# Fitting a helical minibinder to DNA polymerase III subunit chi

This site on DNA polymerase III subunit chi poses a mixed chemical problem. Strands carrying hydrophobic side chains and histidines lie beside an arginine-rich helix, so a binder meets greasy surface and charged groups within a short distance. No binding was measured: all structures and effects here come from a computational prediction.

Target sequence: MTHVDFYVLDTTDETARLRAVCRLAQDVFSAARQLHIHTQDAPQTQRLDSLLWTFQDISFLPHAVAQTGTRTAPITLRHDYTPEAGIDVLINLAVEPPAFFSQFERVIEIVDEQPAVRKAGRTRYRFYRDRGYPLQHHPLNA

Starting binder, 66 residues: SILFAPIFVLEARLEGNQQTIRELRRMLKNGDGSAFMLREQIESAKEQRVITKVELKATRAAYAAE

Backbone model:
Amino acid sequence: MTHVDFYVLDTTDETARLRAVCRLAQDVFSAARQLHIHTQDAPQTQRLDSLLWTFQDISFLPHAVAQTGTRTAPITLRHDYTPEAGIDVLINLAVEPPAFFSQFERVIEIVDEQPAVRKAGRTRYRFYRDRGYPLQHHPLNA
Amino acid sequence: SILFAPIFVLEARLEGNQQTIRELRRMLKNGDGSAFMLREQIESAKEQRVITKVELKATRAAYAAE
Repeated sequence: MTHVDFYVLDTTDETARLRAVCRLAQDVFSAARQLHIHTQDAPQTQRLDSLLWTFQDISFLPHAVAQTGTRTAPITLRHDYTPEAGIDVLINLAVEPPAFFSQFERVIEIVDEQPAVRKAGRTRYRFYRDRGYPLQHHPLNA
Repeated sequence: SILFAPIFVLEARLEGNQQTIRELRRMLKNGDGSAFMLREQIESAKEQRVITKVELKATRAAYAAE
């Protein structure tokens, strides 16, 4: 059964939000789980890819922008893309829940204080709740 | 303070309460179902909205005091 975790940040800075995604990706990787990050658009994919490269000075997270043949990367990211089955964790950065969300054992949602992000986040929260998915929420310091 | 996370959840719940009331009122206006049952459901939804509003107000006050 898919479990949904909402991480709620106290920031309006999109870069800080994406850095929080990097920290969550590190946690998933450290737990030896496969991760897919569903982005909203190509610019967000590019920004997050760059941040994952430069996330920490002394380590990096092995990742690839998703396409045919990238299944072996432990972290993949892409917009407008349906990942293969068998990936453990989804981080959703898109406005809508992706149609494939229920194939994951865990869905991570990230909301902050940006008005558009918060509004879309409330709608997704109700979407999961109305369908009976297990939901938890967590504060996350930016 | 970590109260910004439960505030988010309560805001989502309040929007859900309001949406439920709007839909029930639309159904009543359109004659979709028993008017008696719809009026009872509207009153119950309004009670839930009050509970959510009270909890949200209290949580926001606690957050602001930190």

The binder's first helix lies against target strand residues F6, V8, V111 and H137 to P139, and against the target helix bearing R118, R122, Y125 and R126. A script chooses the mutations, and each mutant is made from and compared with the incumbent, the best design so far.

## 1. I7W and F8Y

In the binder's first helix, I7 only grazes target R118, while F8 nestles among target F6, V8, V111, R118, G121, R122 and Y125. The pair is predicted to be strongly deleterious, and the starting design stays.

No reliable complex emerges. The tyrosine hydroxyl may be hard to bury in that pocket, but the bulky tryptophan could also be responsible.

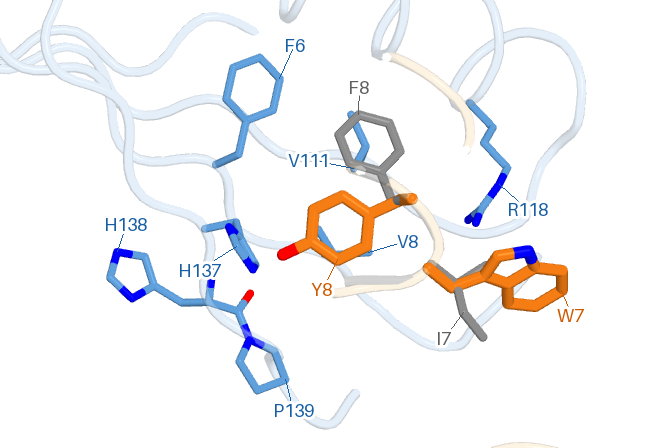
F8Y and I7W laid onto the earlier pose, with old side chains gray, new ones orange and target residues, including F6, V8, V111 and R118, blue. In every panel, a dashed line is a polar contact in that particular model; the description keeps to bonds found in a majority of the models.

## 2. V54A and Y63K

Both positions are in the binder's second helix, where V54 has no lasting target contact and Y63 hydrogen-bonds to target D10. Together the mutations are predicted to be neutral, and they are not kept.

Neither new residue holds a contact with the target, which suggests that the bond to D10 contributes little.

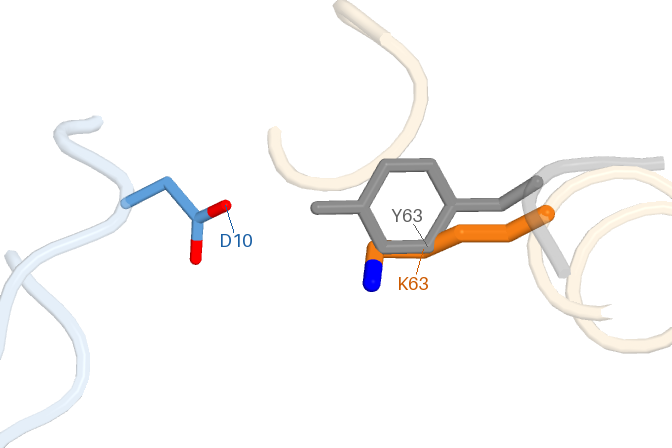
Y63K beside target D10.

## 3. A5P

Binder A5, early in the first helix, rests against target V8 and P139. With proline here, predicted affinity decreases sharply, so the incumbent stands.

The mutant cannot be placed with confidence. Proline restricts the backbone, and putting it directly before binder P6 may distort the start of the helix in this sequence.

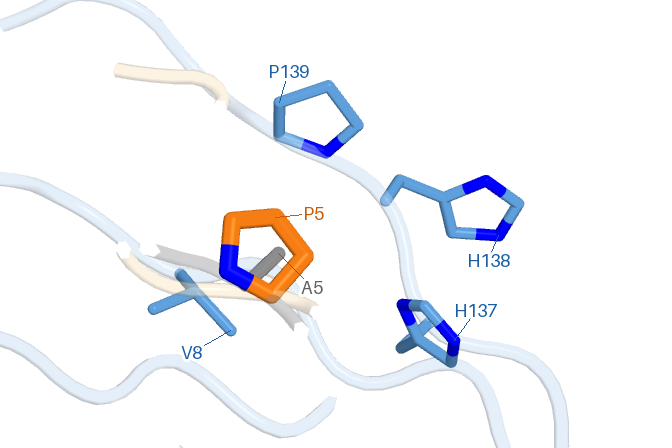
A5P with target V8, H137, H138 and P139.

## 4. E15Y and Y63F

Binder E15 lies against target R122 and R126 and forms salt bridges with them, while binder Y63 bonds to target D10. This combination is expected to reduce affinity greatly and is dropped.

The binding mode is left uncertain. Since mutant 2 gives up the D10 bond without apparent cost, the lost glutamate is the likelier cause.

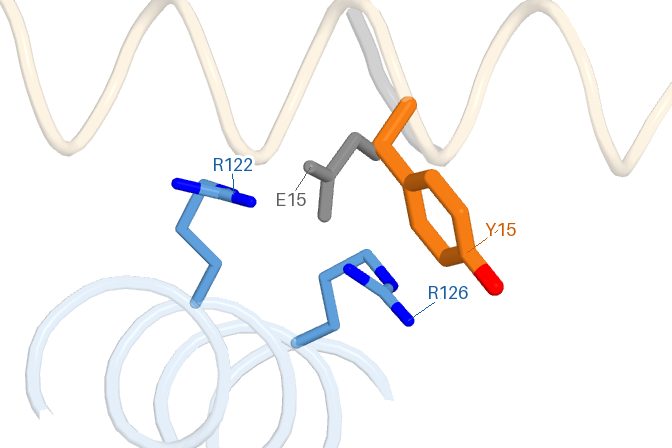
E15Y on the earlier pose, with target R122 and R126.

## 5. I2L and F8Y

Binder I2 touches target P139, and binder F8 fills the pocket between the target's strands and helix. The mutant is predicted to be severely damaging and is discarded.

There is no dependable pose to inspect. F8Y is shared with mutant 1 and its partner here is conservative, so suspicion of the hydroxyl grows, although neither mutant isolates it.

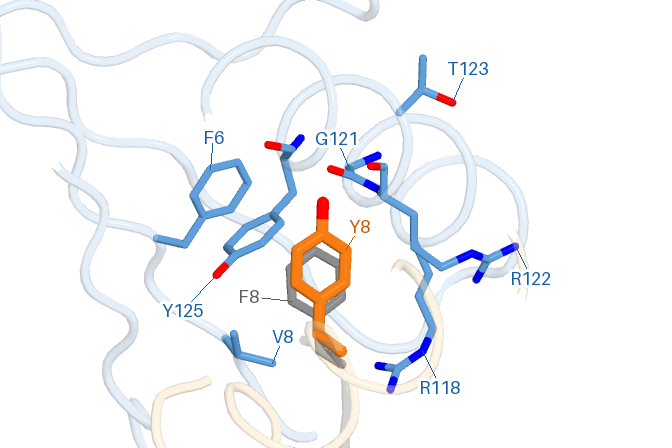
F8Y on the earlier pose, among target F6, V8, R118, G121, R122 and Y125.

## 6. A5L and A12Q

These binder alanines both face the target, A5 at V8 and P139, and A12 at R122 and Y125. Predicted affinity decreases steeply, and both alanines stay.

The prediction does not settle on a complex. Small side chains let a helix approach closely, so either longer replacement might push it away.

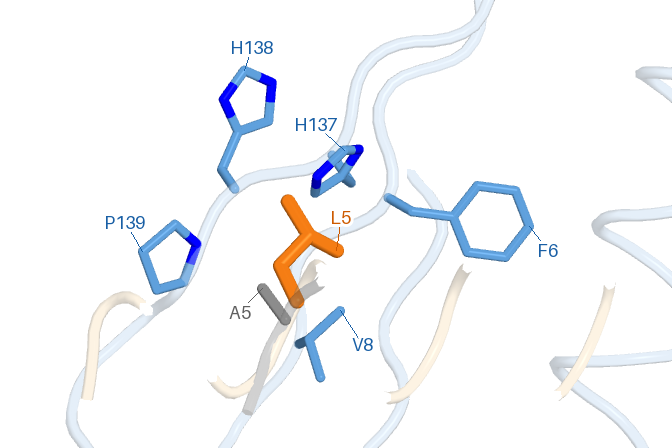
A5L on the earlier pose, near target F6, V8 and H137 to P139.

## 7. V9S

Binder V9 sits against the rings of target Y125 and H137. Serine is predicted to be highly deleterious, leaving the incumbent unchanged.

No trustworthy pose results. Serine is smaller and more polar than valine, so it probably fails to provide the nonpolar cover that suits these rings.

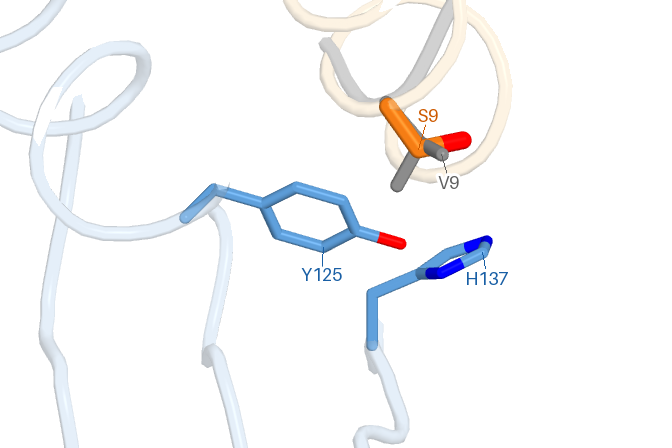
V9S with target Y125 and H137.

## 8. F4H

Binder F4 lies across target V8, L9, D10 and P139, where a strand runs into a loop. Histidine is predicted to be beneficial, and this mutant becomes the incumbent.

H4 keeps that packing and adds hydrogen bonds to the backbone of target V8 and L140. Exposed backbone groups plausibly favor a ring that can hydrogen-bond as well as pack.

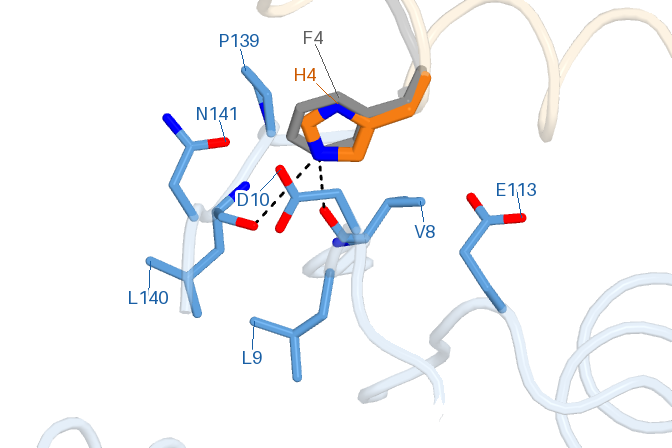
F4H with target V8, L9, D10, E113, P139 and L140.

## 9. F8Y and E15D

Binder F8 occupies the pocket lined by target F6, V8 and V111, and binder E15 pairs with target R122 and R126. A large loss of affinity is predicted, so the F4H design remains the incumbent.

The complex is not confidently modelled. Aspartate keeps the charge but has less reach, which could matter. Still, F8Y has now fared badly with three different partners and is the simplest common explanation.

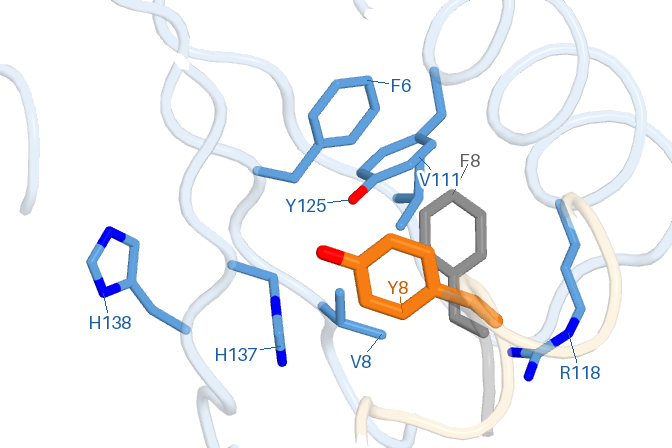
F8Y on the earlier pose, with target F6, V8, V111, R118 and Y125.

## 10. A5P and Q41M

Binder A5 contacts target V8 and P139, whereas Q41, in the binder's second helix, makes no persistent contact. The pair is predicted to be very damaging and is set aside.

No convincing pose is found. Given mutant 3, adjacent prolines could account for the result, and little can be concluded about Q41M.

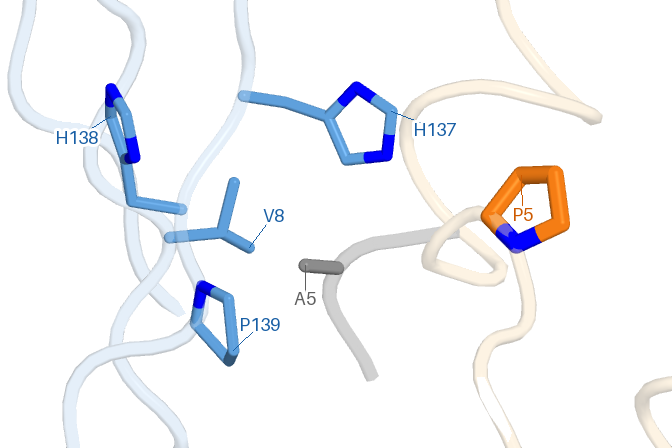
A5P on the earlier pose, beside target V8 and H137 to P139.

## 11. A5P

The binder alanine facing target V8 and P139 now changes alone, with H4 in place. The mutation is expected to reduce affinity drastically and is not adopted.

Placement is again unreliable. Q41M is therefore not needed for the loss, and H4 does not rescue a helix starting with P5 and P6.

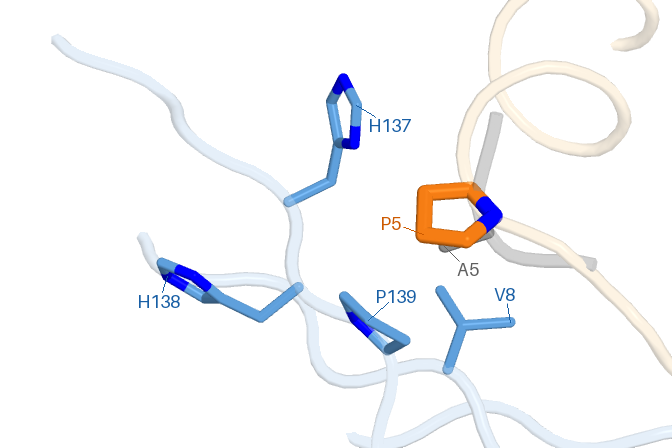
A5P against target V8, H137, H138 and P139.

## 12. R13M

Binder R13, in the first helix, sits close to another positive charge, target R129. With methionine, predicted affinity decreases greatly, and arginine is retained.

Removing a repulsion ought to help, yet the mutant has no well-defined pose. The contacts do not explain this result.

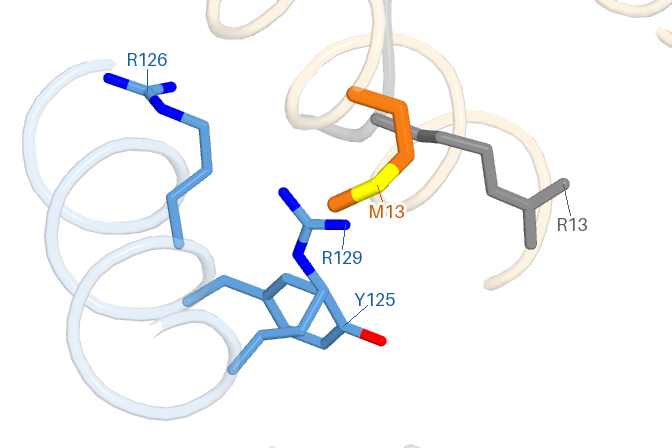
R13M near target Y125, R126 and R129.

## 13. P6T

Binder P6 makes only glancing contact with target H137. Threonine is predicted to be advantageous and joins H4 in the new incumbent.

T6 hydrogen-bonds to H137, and its neighbors adjust. Binder A5 gains contact with target H138, while binder H4 gains a hydrogen bond to target E113 and loses its bond to the V8 backbone and its packing against P139. The benefit may come from the new hydroxyl, a less constrained backbone, or both.

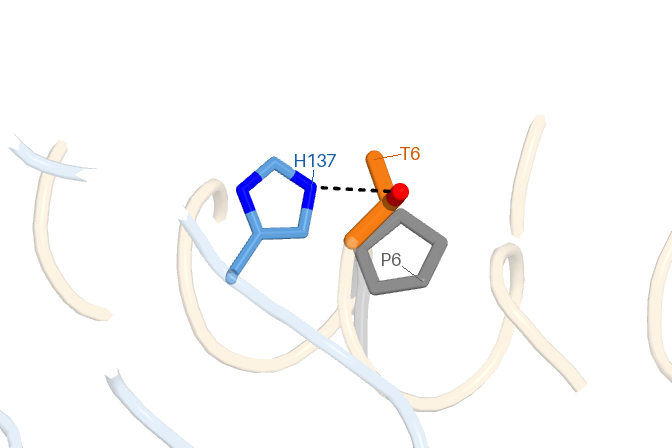
P6T beside target H137.

## 14. A12W

The methyl group of binder A12 tucks against target R122 and Y125. Tryptophan is predicted to be strongly deleterious and is rejected.

W12 reaches target F6, V111, G121, R122 and Y125 and hydrogen-bonds to the R118 backbone. However, binder F8 loses target F6 and shifts toward D112 and E113, while binder H4 and A5 lose their packing against V8 and H138, respectively. The indole apparently competes with F8 for the pocket, so its added contacts come at the expense of the existing fit.

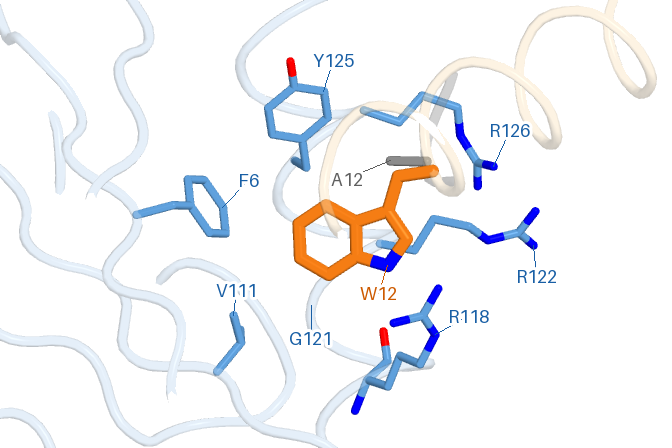
A12W among target F6, V111, R118, G121, R122 and Y125.

## 15. E11D

Binder E11 forms a salt bridge with target R118. The shorter acid is predicted to be tolerated, with no clear gain, so E11 stays.

D11 preserves the bridge, although packing is lost between binder H4 and target V8, A5 and H138, and E15 and R122. Charge seems to matter more than exact length here.

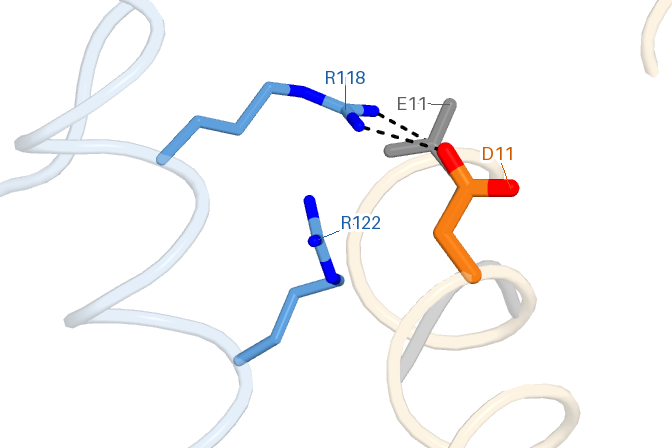
E11D with target R118 and R122.

## 16. E15Y

Binder E15, which leans on target R122 and bridges to R122 and R126, now changes by itself. Tyrosine is expected to reduce affinity substantially, and the incumbent holds.

Y15 only brushes target R122 and T123, and new packing between binder Q19 and target R126 does not compensate. The lost salt bridges are the likely cause, supporting the reading of mutant 4.

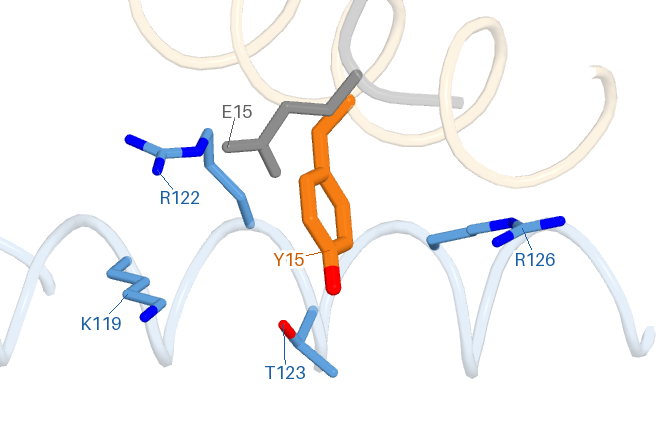
E15Y with target K119, R122, T123 and R126.

## 17. A5P and Q19E

In the incumbent, binder A5 touches target V8, H138 and P139, and binder Q19 hydrogen-bonds to target R126. Predicted affinity increases, and both mutations are carried forward.

P5 keeps the alanine's contacts and adds target H137, which binder I2 now also touches. E19 forms a salt bridge with R126. Unlike the earlier A5P mutants, this one has threonine at position 6, so a lone proline may fit where consecutive prolines do not. The new salt bridge could instead be offsetting a cost of proline, and neither mutation can be credited alone.

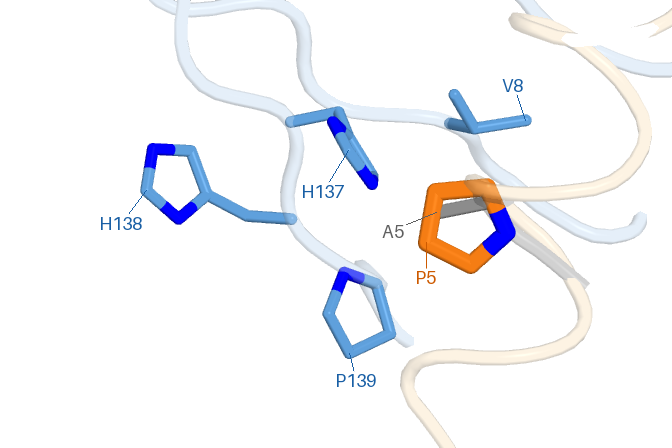
A5P alongside target V8, H137, H138 and P139.

## What the target wants from a binder

The best design overall is mutant 17, which carries F4H, A5P, P6T and Q19E. Its predicted affinity is far above that of the start, and its interface is modelled with confidence.

Final sequence: SILHPTIFVLEARLEGNQETIRELRRMLKNGDGSAFMLREQIESAKEQRVITKVELKATRAAYAAE

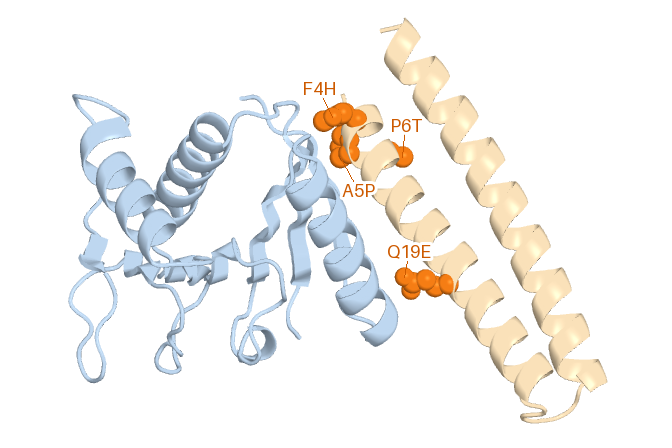
The final complex, with the target pale blue, the binder pale orange and side chains that differ from the start as orange spheres.

The predictions favor a compact nonpolar center on the binder's first helix: phenylalanine at position 8 in the pocket, valine at 9 against target Y125 and H137, and alanine at 12. Toward the strands and nearby loops, they favor side chains that can hydrogen-bond, with histidine at 4 and threonine at 6. Proline at 5 is favored only in the company of T6 and E19.

Along the target's basic helix, the predictions favor acids. Binder position 11 accepts glutamate or aspartate opposite R118, E15 reaches K119, R122 and R126 in the final model, and E19 pairs with R126. Binder R13 is best kept, for unclear reasons, while the second helix's bond to target D10 appears dispensable.

The changes to avoid, by these predictions, are serine at 9, great bulk at 12, loss of the acid at 15, consecutive prolines at 5 and 6, and probably a hydroxyl on the ring at 8.